Engineering a nanobody against a SAM domain-containing protein

The target is a SAM domain-containing protein from Boreoeutheria.

Target sequence: MPTRPASSPSPDGQDARRPRSRNPSTWTVEDVVWFVKDADPQALGPHVELFRKHEIDGNALLLLKSDMIMKYLGLKLGPALKLCYHIDKLKQAKF

Starting nanobody, numbered sequentially along its chain: QVQLVESGGGLVQPGRSLRLSCAASGYIIVLYPTAWYRQAPGKQRELVASIDALGSTEYADSVKGRFTISRDNGKNTVYLQMNSLKPEDTAVYYCNVNNGKYWGQGTQVTVSS

Backbone model:
């Protein structure tokens, strides 16, 4: 995929919580919240407060397993597998 | 509400074993670095053992070969197995999660003949 030019900051602030790095190991909790909402707003968006409660930053996100997601974040199997899919994509990306 | 609960302390004779547990509610502690610290009366708090989020462990020289830190992800619990206890191990032991962010109230370990 072609590398995009240096991004122009949004003047209206809609991207205020957007991660500034594509490397998940640098992500704050709010970066993770943005990622989860962006990945699947309908299935995952309603659960982002639990990511804040458990302080899931980028490093913690990369360690989540489906059983932890279901037990502690309260996602049912379908949404949990969707989240795992997106986490796996992050792990496969080069940064 | 994050709550860390230590258990497993007590009074034991030298040479005996104890297993400390640190269980959490409201926080998935096995995703973060976790450590056991101890503080004897009149001494500074010292690191005993640590386990990082990836499972890599480190130990104080005074406990190597005798103590083992471990965790059970399914129970959201971190353990300290303490074998061959010595009077010098007498201290209050504290569970610490996320590099100093959360602390338990401590559990007393007393090794005395």

All structures and binding changes described here are computational predictions rather than experimental observations.

Round 1 makes the edit K101N in the nanobody's CDR3, which is predicted to weaken binding. In the starting design, the binder's Lys101 forms a salt bridge with Glu55, a loop residue of the target. Asparagine is shorter and uncharged, and with it the nanobody can no longer be placed reliably on the target. The charge pair probably helps fix the binder's position. The starting design remains the template, the best design so far and the basis for further edits.

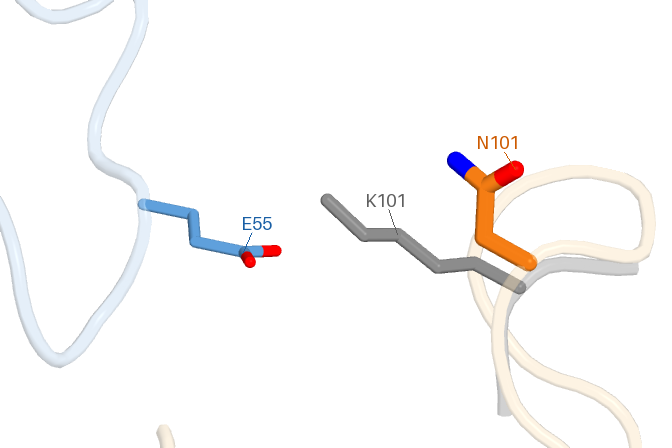
The K101N edit beside the target's Glu55, with the old side chain in gray, the new one in orange and the target in blue. Each close-up shows one of several predicted models, with close polar atoms joined by dashes; the text follows the consensus of the predictions, so the two can differ.

In round 2, D52T is introduced into CDR2, and predicted affinity rises. Neither the old aspartate nor the new threonine makes a lasting contact with the target, so the contacts do not explain the gain. Removing a negative charge or changing the loop's preferred shape might act indirectly. The Thr52 design becomes the template.

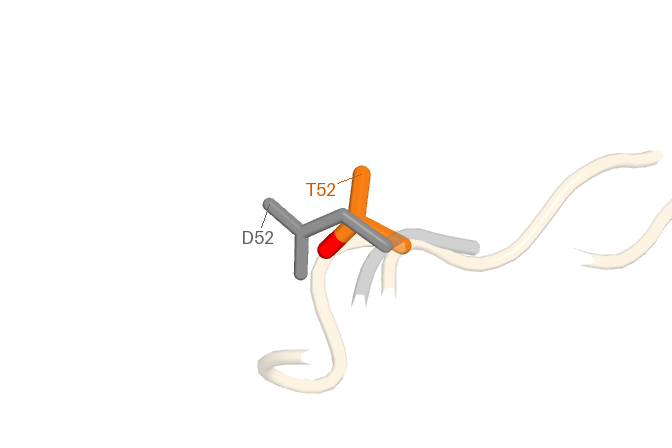
The D52T edit, with no target residue near enough to be drawn.

Round 3 combines I28L, Y32Q and K101P, and predicted affinity falls sharply. In CDR1, the template's Ile28 hydrogen-bonds through its backbone to the target's His54 and packs against His54, Tyr72 and Leu73. Leucine keeps the bond but rests against the target's Met68 and Tyr72 instead. The binder's Gln32 preserves the bonds that Tyr32 makes to the backbone of the target's His54 and Glu55, but loses the packing on its Ala60. Pro101 gives up the salt bridge.

Elsewhere, the binder's Asn98 gains a hydrogen bond to Glu55, while its Gly74 loses a backbone bond to the target's Lys71. The missing salt bridge recalls round 1, although altered packing may contribute too. The template is unchanged.

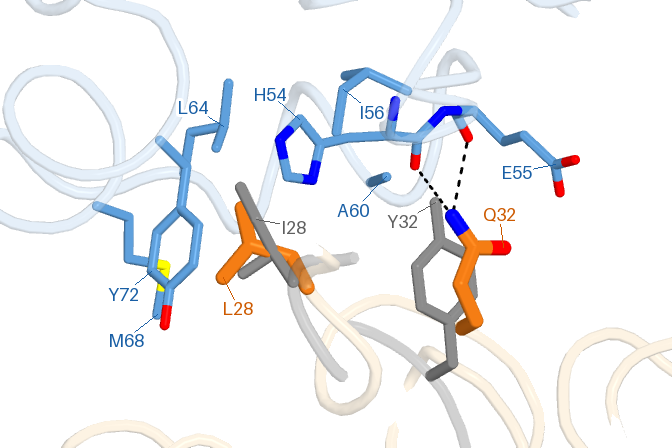
The I28L and Y32Q edits, with the target's His54, Glu55, Ala60, Met68 and Tyr72 among the residues drawn.

The edits of round 4, Y27M and Y102N, are predicted to weaken binding greatly. The binder's Tyr27 in CDR1 lies against the target's His54 and Glu55 and hydrogen-bonds to Glu55, as does Tyr102 from CDR3. Methionine has neither a ring nor a hydroxyl, and asparagine has much less reach than tyrosine. No dependable complex emerges, perhaps because the glutamate loses these partners together. Both tyrosines stay.

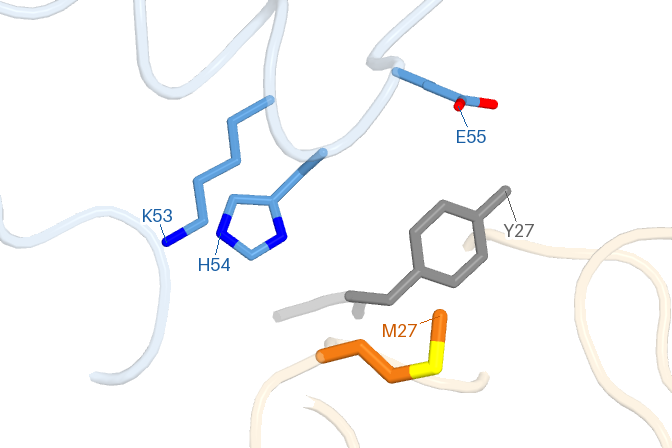
The Y27M edit near the target's Lys53, His54 and Glu55.

Round 5 brings G26R, I28F and Y102Q, with a steep fall in predicted affinity. The binder's Gly26 only grazes the target's Lys53 and His54, so arginine there could bring like charges together. Phenylalanine may crowd the space that Ile28 fills, and glutamine may not reproduce the bond from Tyr102 to the target's Glu55. With the binding orientation now uncertain, these possibilities cannot be separated, and the edits are dropped.

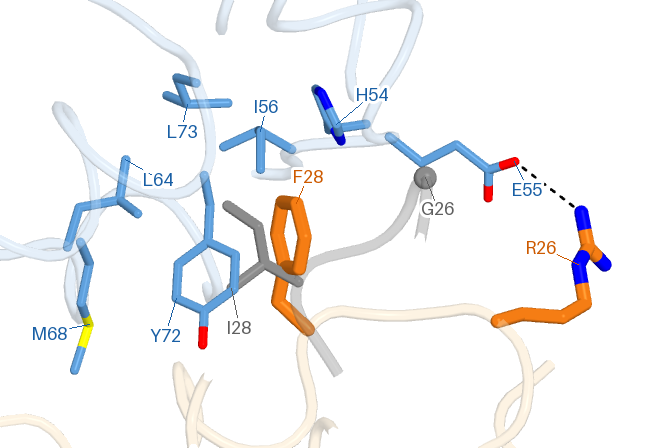
The I28F and G26R edits, with target residues including His54, Met68, Tyr72 and Leu73.

In round 6, G26Y, I28R and N98D together are predicted to weaken binding severely. The variant has no well-defined position on the target. Tyrosine adds bulk where the binder had only glycine, and arginine puts a charge where Ile28 makes largely nonpolar contacts. The binder's Asn98 sits at the edge of the target's Glu55, which would tend to repel an aspartate. Any of these could be responsible, and none is kept.

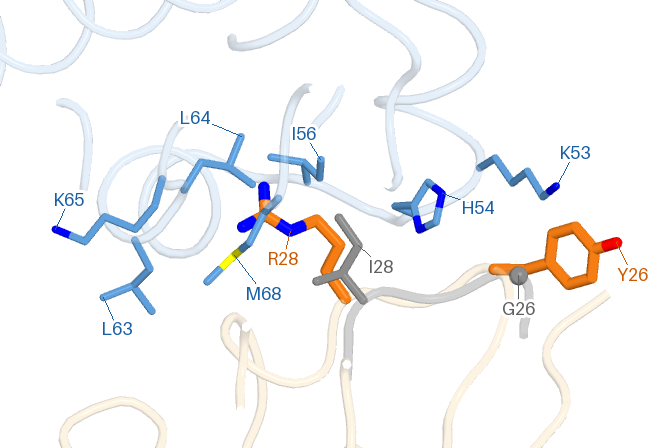
The I28R and G26Y edits laid onto the template's pose, near the target's Lys53, His54, Leu64 and Met68.

Round 7 tests L31I, L54V and Y102W, and predicted affinity drops by a wide margin. The binder's Leu31 in CDR1 sits on a hydrophobic patch formed by the target's Ala60, Leu63, Leu64 and Met68, while the binder's Leu54 in CDR2 just brushes Leu63. Their replacements keep the aliphatic character. Tryptophan, however, lacks the hydroxyl that Tyr102 can offer the target's Glu55, making it a plausible but unproven culprit. The model finds no convincing arrangement, and the template stands.

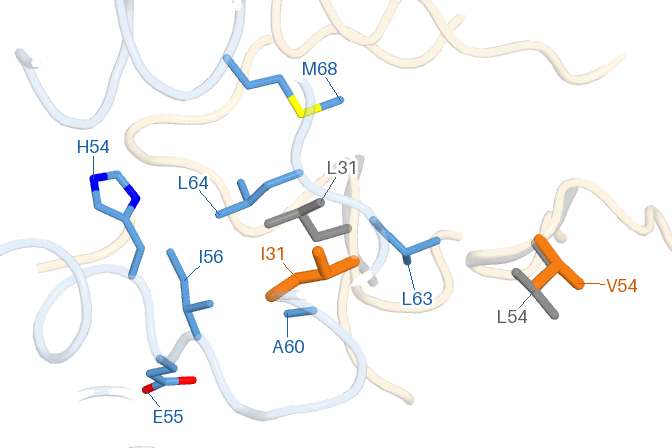
The L31I and L54V edits superimposed on the template's pose, near the target's Ala60, Leu63, Leu64 and Met68.

For round 8 the single edit is A53G, and it is predicted to weaken binding. This CDR2 residue makes only glancing contact with the target's Leu63, whether it is alanine or glycine. The contacts therefore say little, although glycine could make the loop more flexible and costlier to hold in place. The binder keeps Ala53.

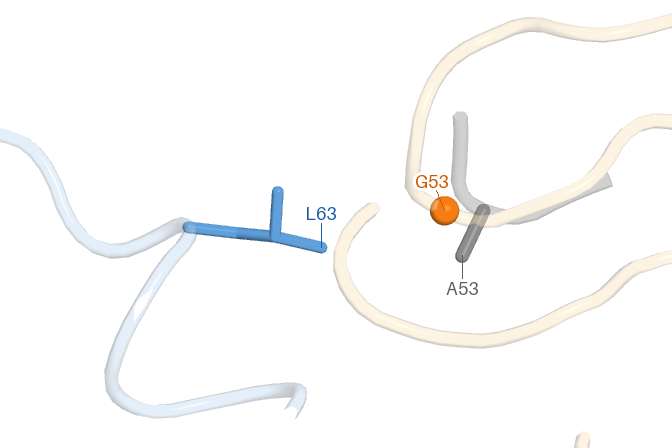
The A53G edit beside the target's Leu63.

Round 9 pairs L54V with K101H, and predicted affinity falls. The binder's Val54 skims the target's Leu63 much as leucine does. The clearer change is in CDR3, where the salt bridge to the target's Glu55 gives way to a marginal contact. Histidine is shorter than lysine and mostly neutral at physiological pH. Although the edit is not isolated, the result agrees with the asparagine and proline variants in pointing to a need for positive charge here. Neither edit is retained.

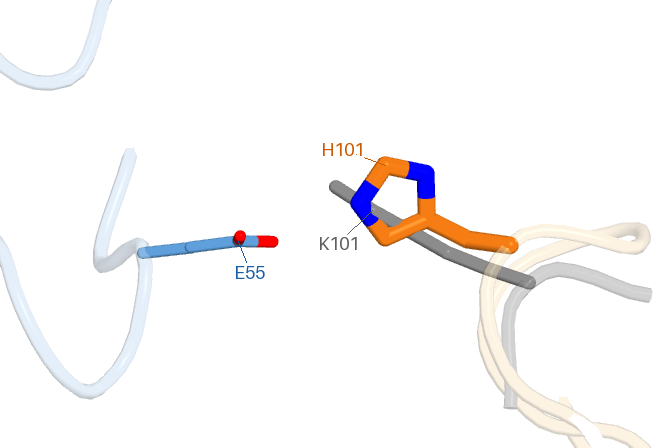
The K101H edit beside the target's Glu55.

In round 10, L54D alone is predicted to weaken binding. The light contact between the binder's Leu54 and the target's Leu63 disappears. A carboxylate has little to offer a leucine side chain, which may account for the loss in this template, though the contact was slight to begin with. The edit is set aside.

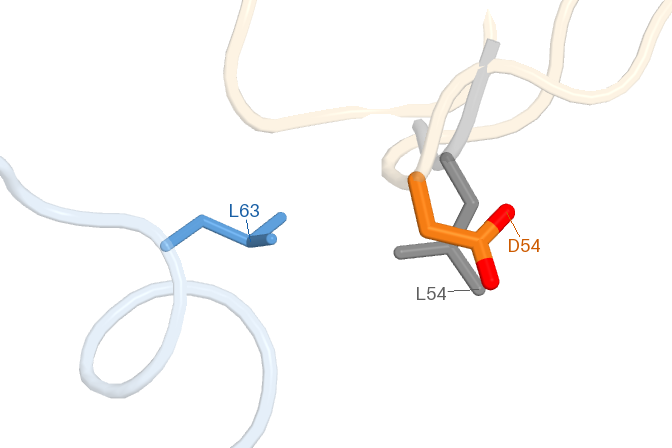
The L54D edit near the target's Leu63.

Round 11 makes Y32H, L54D and E58N together, and the combination is predicted to strengthen binding. The binder's His32 keeps the hydrogen bond to the backbone of the target's His54. It gives up the tyrosine's bond to the Glu55 backbone and its contact with the target's Ala60, and packs against Glu55 instead. The binder's Asn98 also gains a hydrogen bond to that glutamate. In CDR2, Asp54 lightly touches the target's Leu63, and position 58 stays out of steady contact.

A smaller ring at position 32 may let the binder settle better around Glu55, but no single edit can be credited. Since L54D is unfavorable alone, the other edits either outweigh its cost or change its effect. All three enter the template.

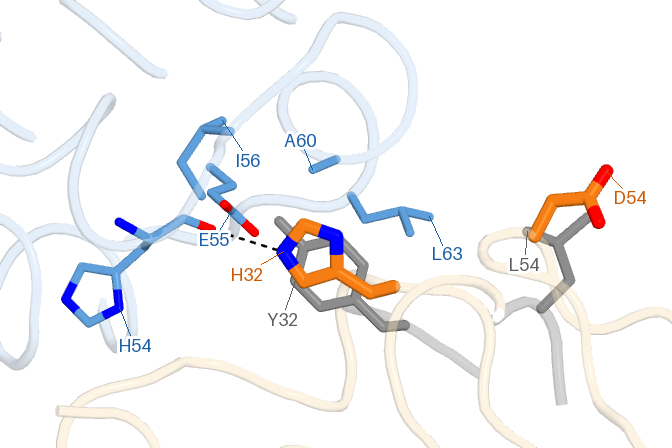
The Y32H and L54D edits with the target's His54, Glu55, Ile56, Ala60 and Leu63.

With G26N and L31I in round 12, predicted affinity rises. The binder's Asn26 grazes the target's Lys53 and His54 as glycine did, and Ile31 covers the same patch of Ala60, Leu63, Leu64 and Met68 as leucine. The contacts thus leave the gain unexplained, though a subtler change in fit or CDR1 shape is possible. L31I also appears in round 7, so that round's loss probably reflects its companion edits or the earlier template. Both edits are carried forward.

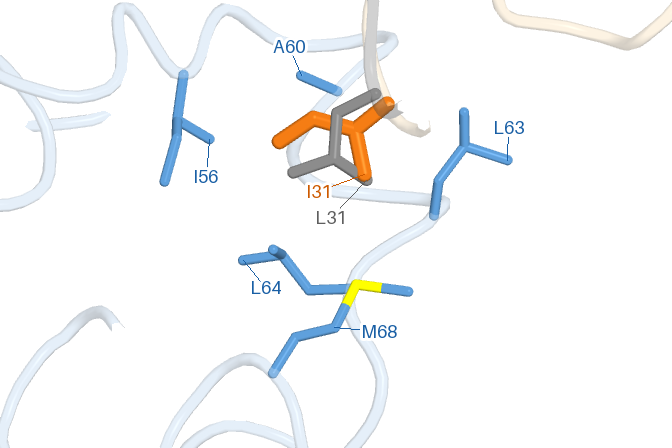
The L31I edit among the target's Ile56, Ala60, Leu63, Leu64 and Met68.

Round 13 introduces Y27W, which is predicted to weaken binding drastically. Tryptophan remains aromatic, yet the nanobody loses its well-defined placement. Its larger ring system may not fit where Tyr27 lies against the target's His54 and Glu55, and its ring NH cannot be assumed to replace a hydroxyl bonded to Glu55. Aromatic character alone seems insufficient, and Tyr27 is retained.

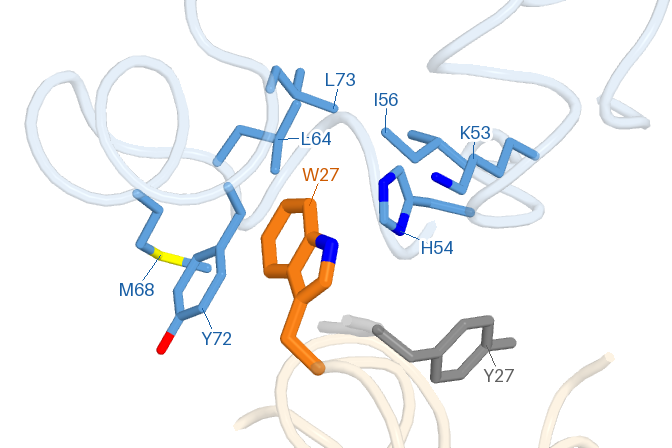
The Y27W edit, with target residues including Lys53, His54 and Tyr72.

Round 14 applies I28G, H32D and A53L, and the fall in predicted affinity is large. Glycine removes the binder side chain that packs on the target's His54 and Tyr72. Aspartate replaces His32 with a negative charge next to the target's Glu55, and leucine enlarges a residue that only skirts the target's Asn59 and Leu63. Lost packing, repulsion and crowding are all plausible, but no trustworthy structure is available to distinguish them. The template does not change.

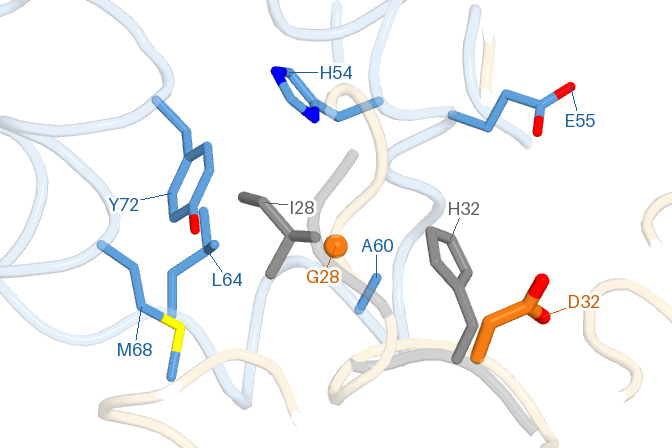
The I28G and H32D edits laid onto the template's pose, near the target's His54, Glu55, Met68 and Tyr72.

In round 15, Y27P and Y102R are predicted to weaken binding markedly. Both tyrosines pack against the target's Glu55 and hydrogen-bond to it in the template. Proline cannot supply such a bond and constrains the CDR1 backbone. Arginine could in principle pair with glutamate, but any such benefit fails to rescue this variant, whose docking is unresolved. The pair is discarded.

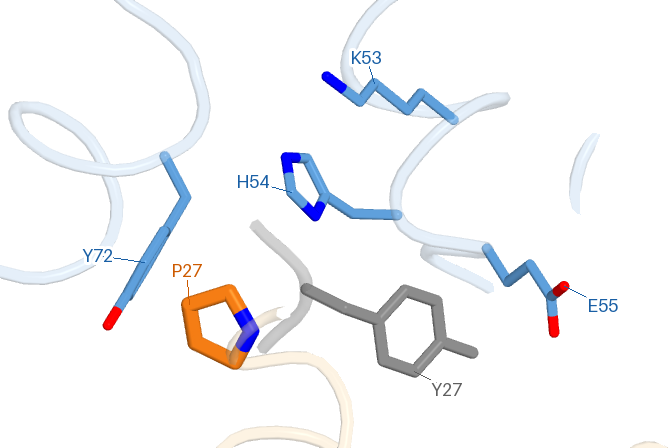
The Y27P edit near the target's Lys53, His54, Glu55 and Tyr72.

Round 16 combines N26D and I28V, and predicted affinity falls a long way. Both edits are chemically modest: aspartate adds a charge near the target's Lys53 and His54, and valine trims a carbon from the side chain facing His54 and Tyr72. A nearby lysine might seem to favor the acid, yet the complex cannot be modelled with confidence and the contacts offer no clear cause. The binder keeps Asn26 and Ile28.

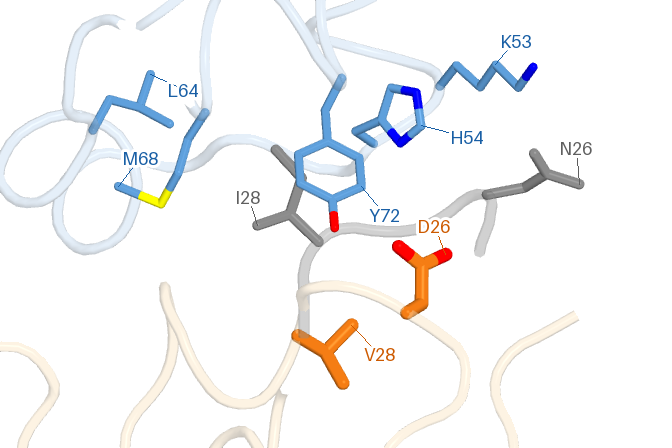
The I28V and N26D edits with the target's Lys53, His54, Leu64, Met68 and Tyr72.

The edits in round 17 are Y27G, I28Q and Y102E, which are predicted to weaken binding substantially. Together they remove the binder's ring against the target's His54 and Glu55, make the side chain facing its Tyr72 polar, and replace a hydrogen-bond partner of Glu55 with another acid. Each looks chemically unfavorable, and no reliable binding mode remains. None is adopted.

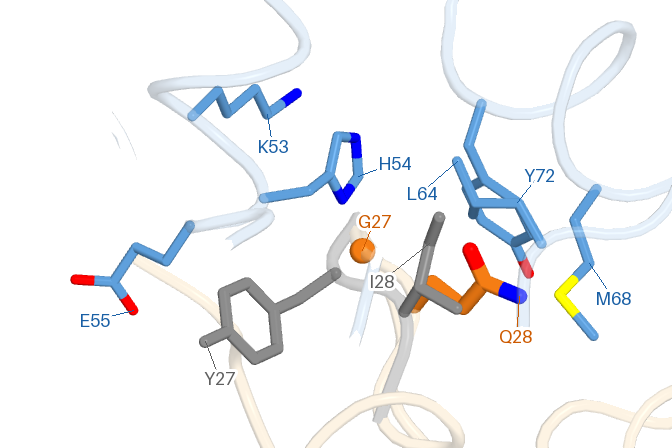
The Y27G, I28Q pair superimposed on the template's pose, near the target's His54, Glu55, Met68 and Tyr72.

Round 18 tests Y27N by itself, and predicted affinity plunges. Asparagine can donate hydrogen bonds, but it is probably too short to reach the target's Glu55 while covering His54, and the nanobody's placement again becomes uncertain. Taken with the tryptophan result, this suggests that the site needs tyrosine's particular combination of ring size and hydroxyl position. The template keeps Tyr27.

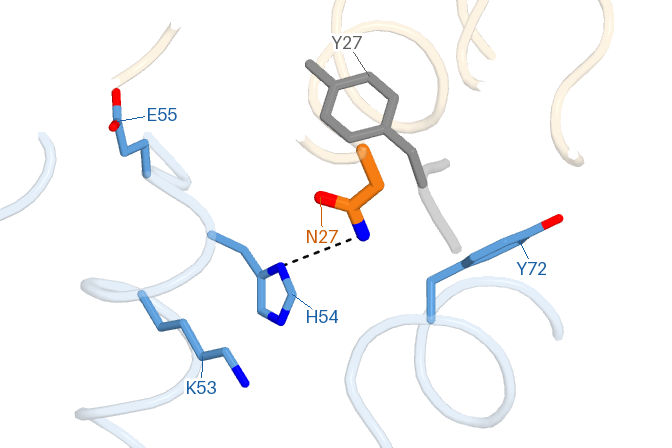
The Y27N edit near the target's Lys53, His54, Glu55 and Tyr72.

In round 19, I28V alone is predicted to weaken binding. Valine preserves the backbone hydrogen bond to the target's His54 and still packs against His54 and Tyr72. The binder's framework residues Gly74 and Asn76 even gain backbone-mediated hydrogen bonds to the target's Lys71 and Tyr72, respectively. The contacts do not account for the loss, though valine may fill the space less snugly. The drop is smaller than in round 16, implying that N26D adds a penalty there. Ile28 stays.

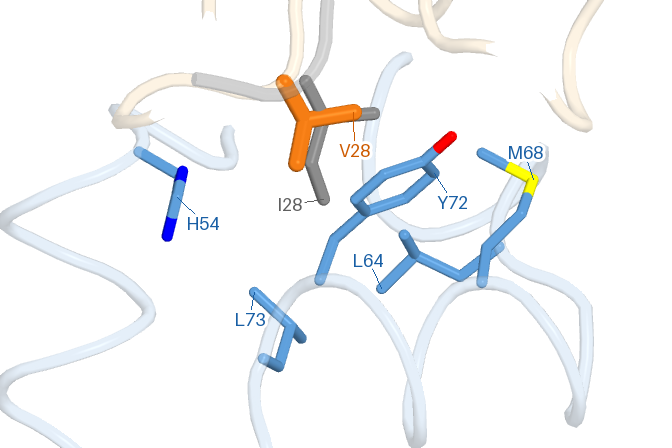
The I28V edit among the target's His54, Leu64, Met68, Tyr72 and Leu73.

The best design is the template from round 12, carrying G26N, L31I, Y32H, D52T, L54D and E58N. Its predicted binding is far stronger than that of the starting nanobody, and its interface is modelled with confidence.

Final sequence: QVQLVESGGGLVQPGRSLRLSCAASNYIIVIHPTAWYRQAPGKQRELVASITADGSTNYADSVKGRFTISRDNGKNTVYLQMNSLKPEDTAVYYCNVNNGKYWGQGTQVTVSS

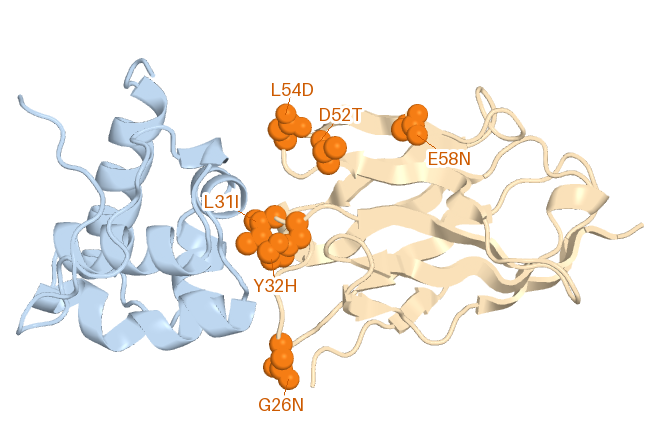
The final complex, with the target in pale blue, the binder in pale orange and side chains that differ from the start as orange spheres.

The predictions favor a binder that surrounds the target's Glu55 with complementary side chains. Lysine at binder position 101 supplies a salt bridge, Tyr27 and Tyr102 supply hydrogen bonds and packing, and Asn98 adds a hydrogen bond. His32 rests against the glutamate while bonding to the backbone of the target's His54. Single edits support Tyr27 and Lys101 directly, whereas the case for Tyr102 rests on combined edits.

Beside this polar center, the predictions favor branched hydrophobic side chains in CDR1. The binder's Ile28 fits against the target's His54 and Tyr72, and its Ile31 covers Ala60, Leu63, Leu64 and Met68. The binder's Val30 and framework Asn73 also meet Met68, while its Asn76 packs on and hydrogen-bonds to Tyr72. In CDR2, threonine is preferred to aspartate at position 52 and alanine to glycine at 53, despite little or no direct contact.

The changes to avoid, on these predictions, are replacing either tyrosine, removing the charge at 101, and shrinking or otherwise reshaping Ile28. Acids at binder positions 26, 32, 98 and 102 appear only in combinations with much lower predicted affinity, and are especially hard to justify next to the target's Glu55.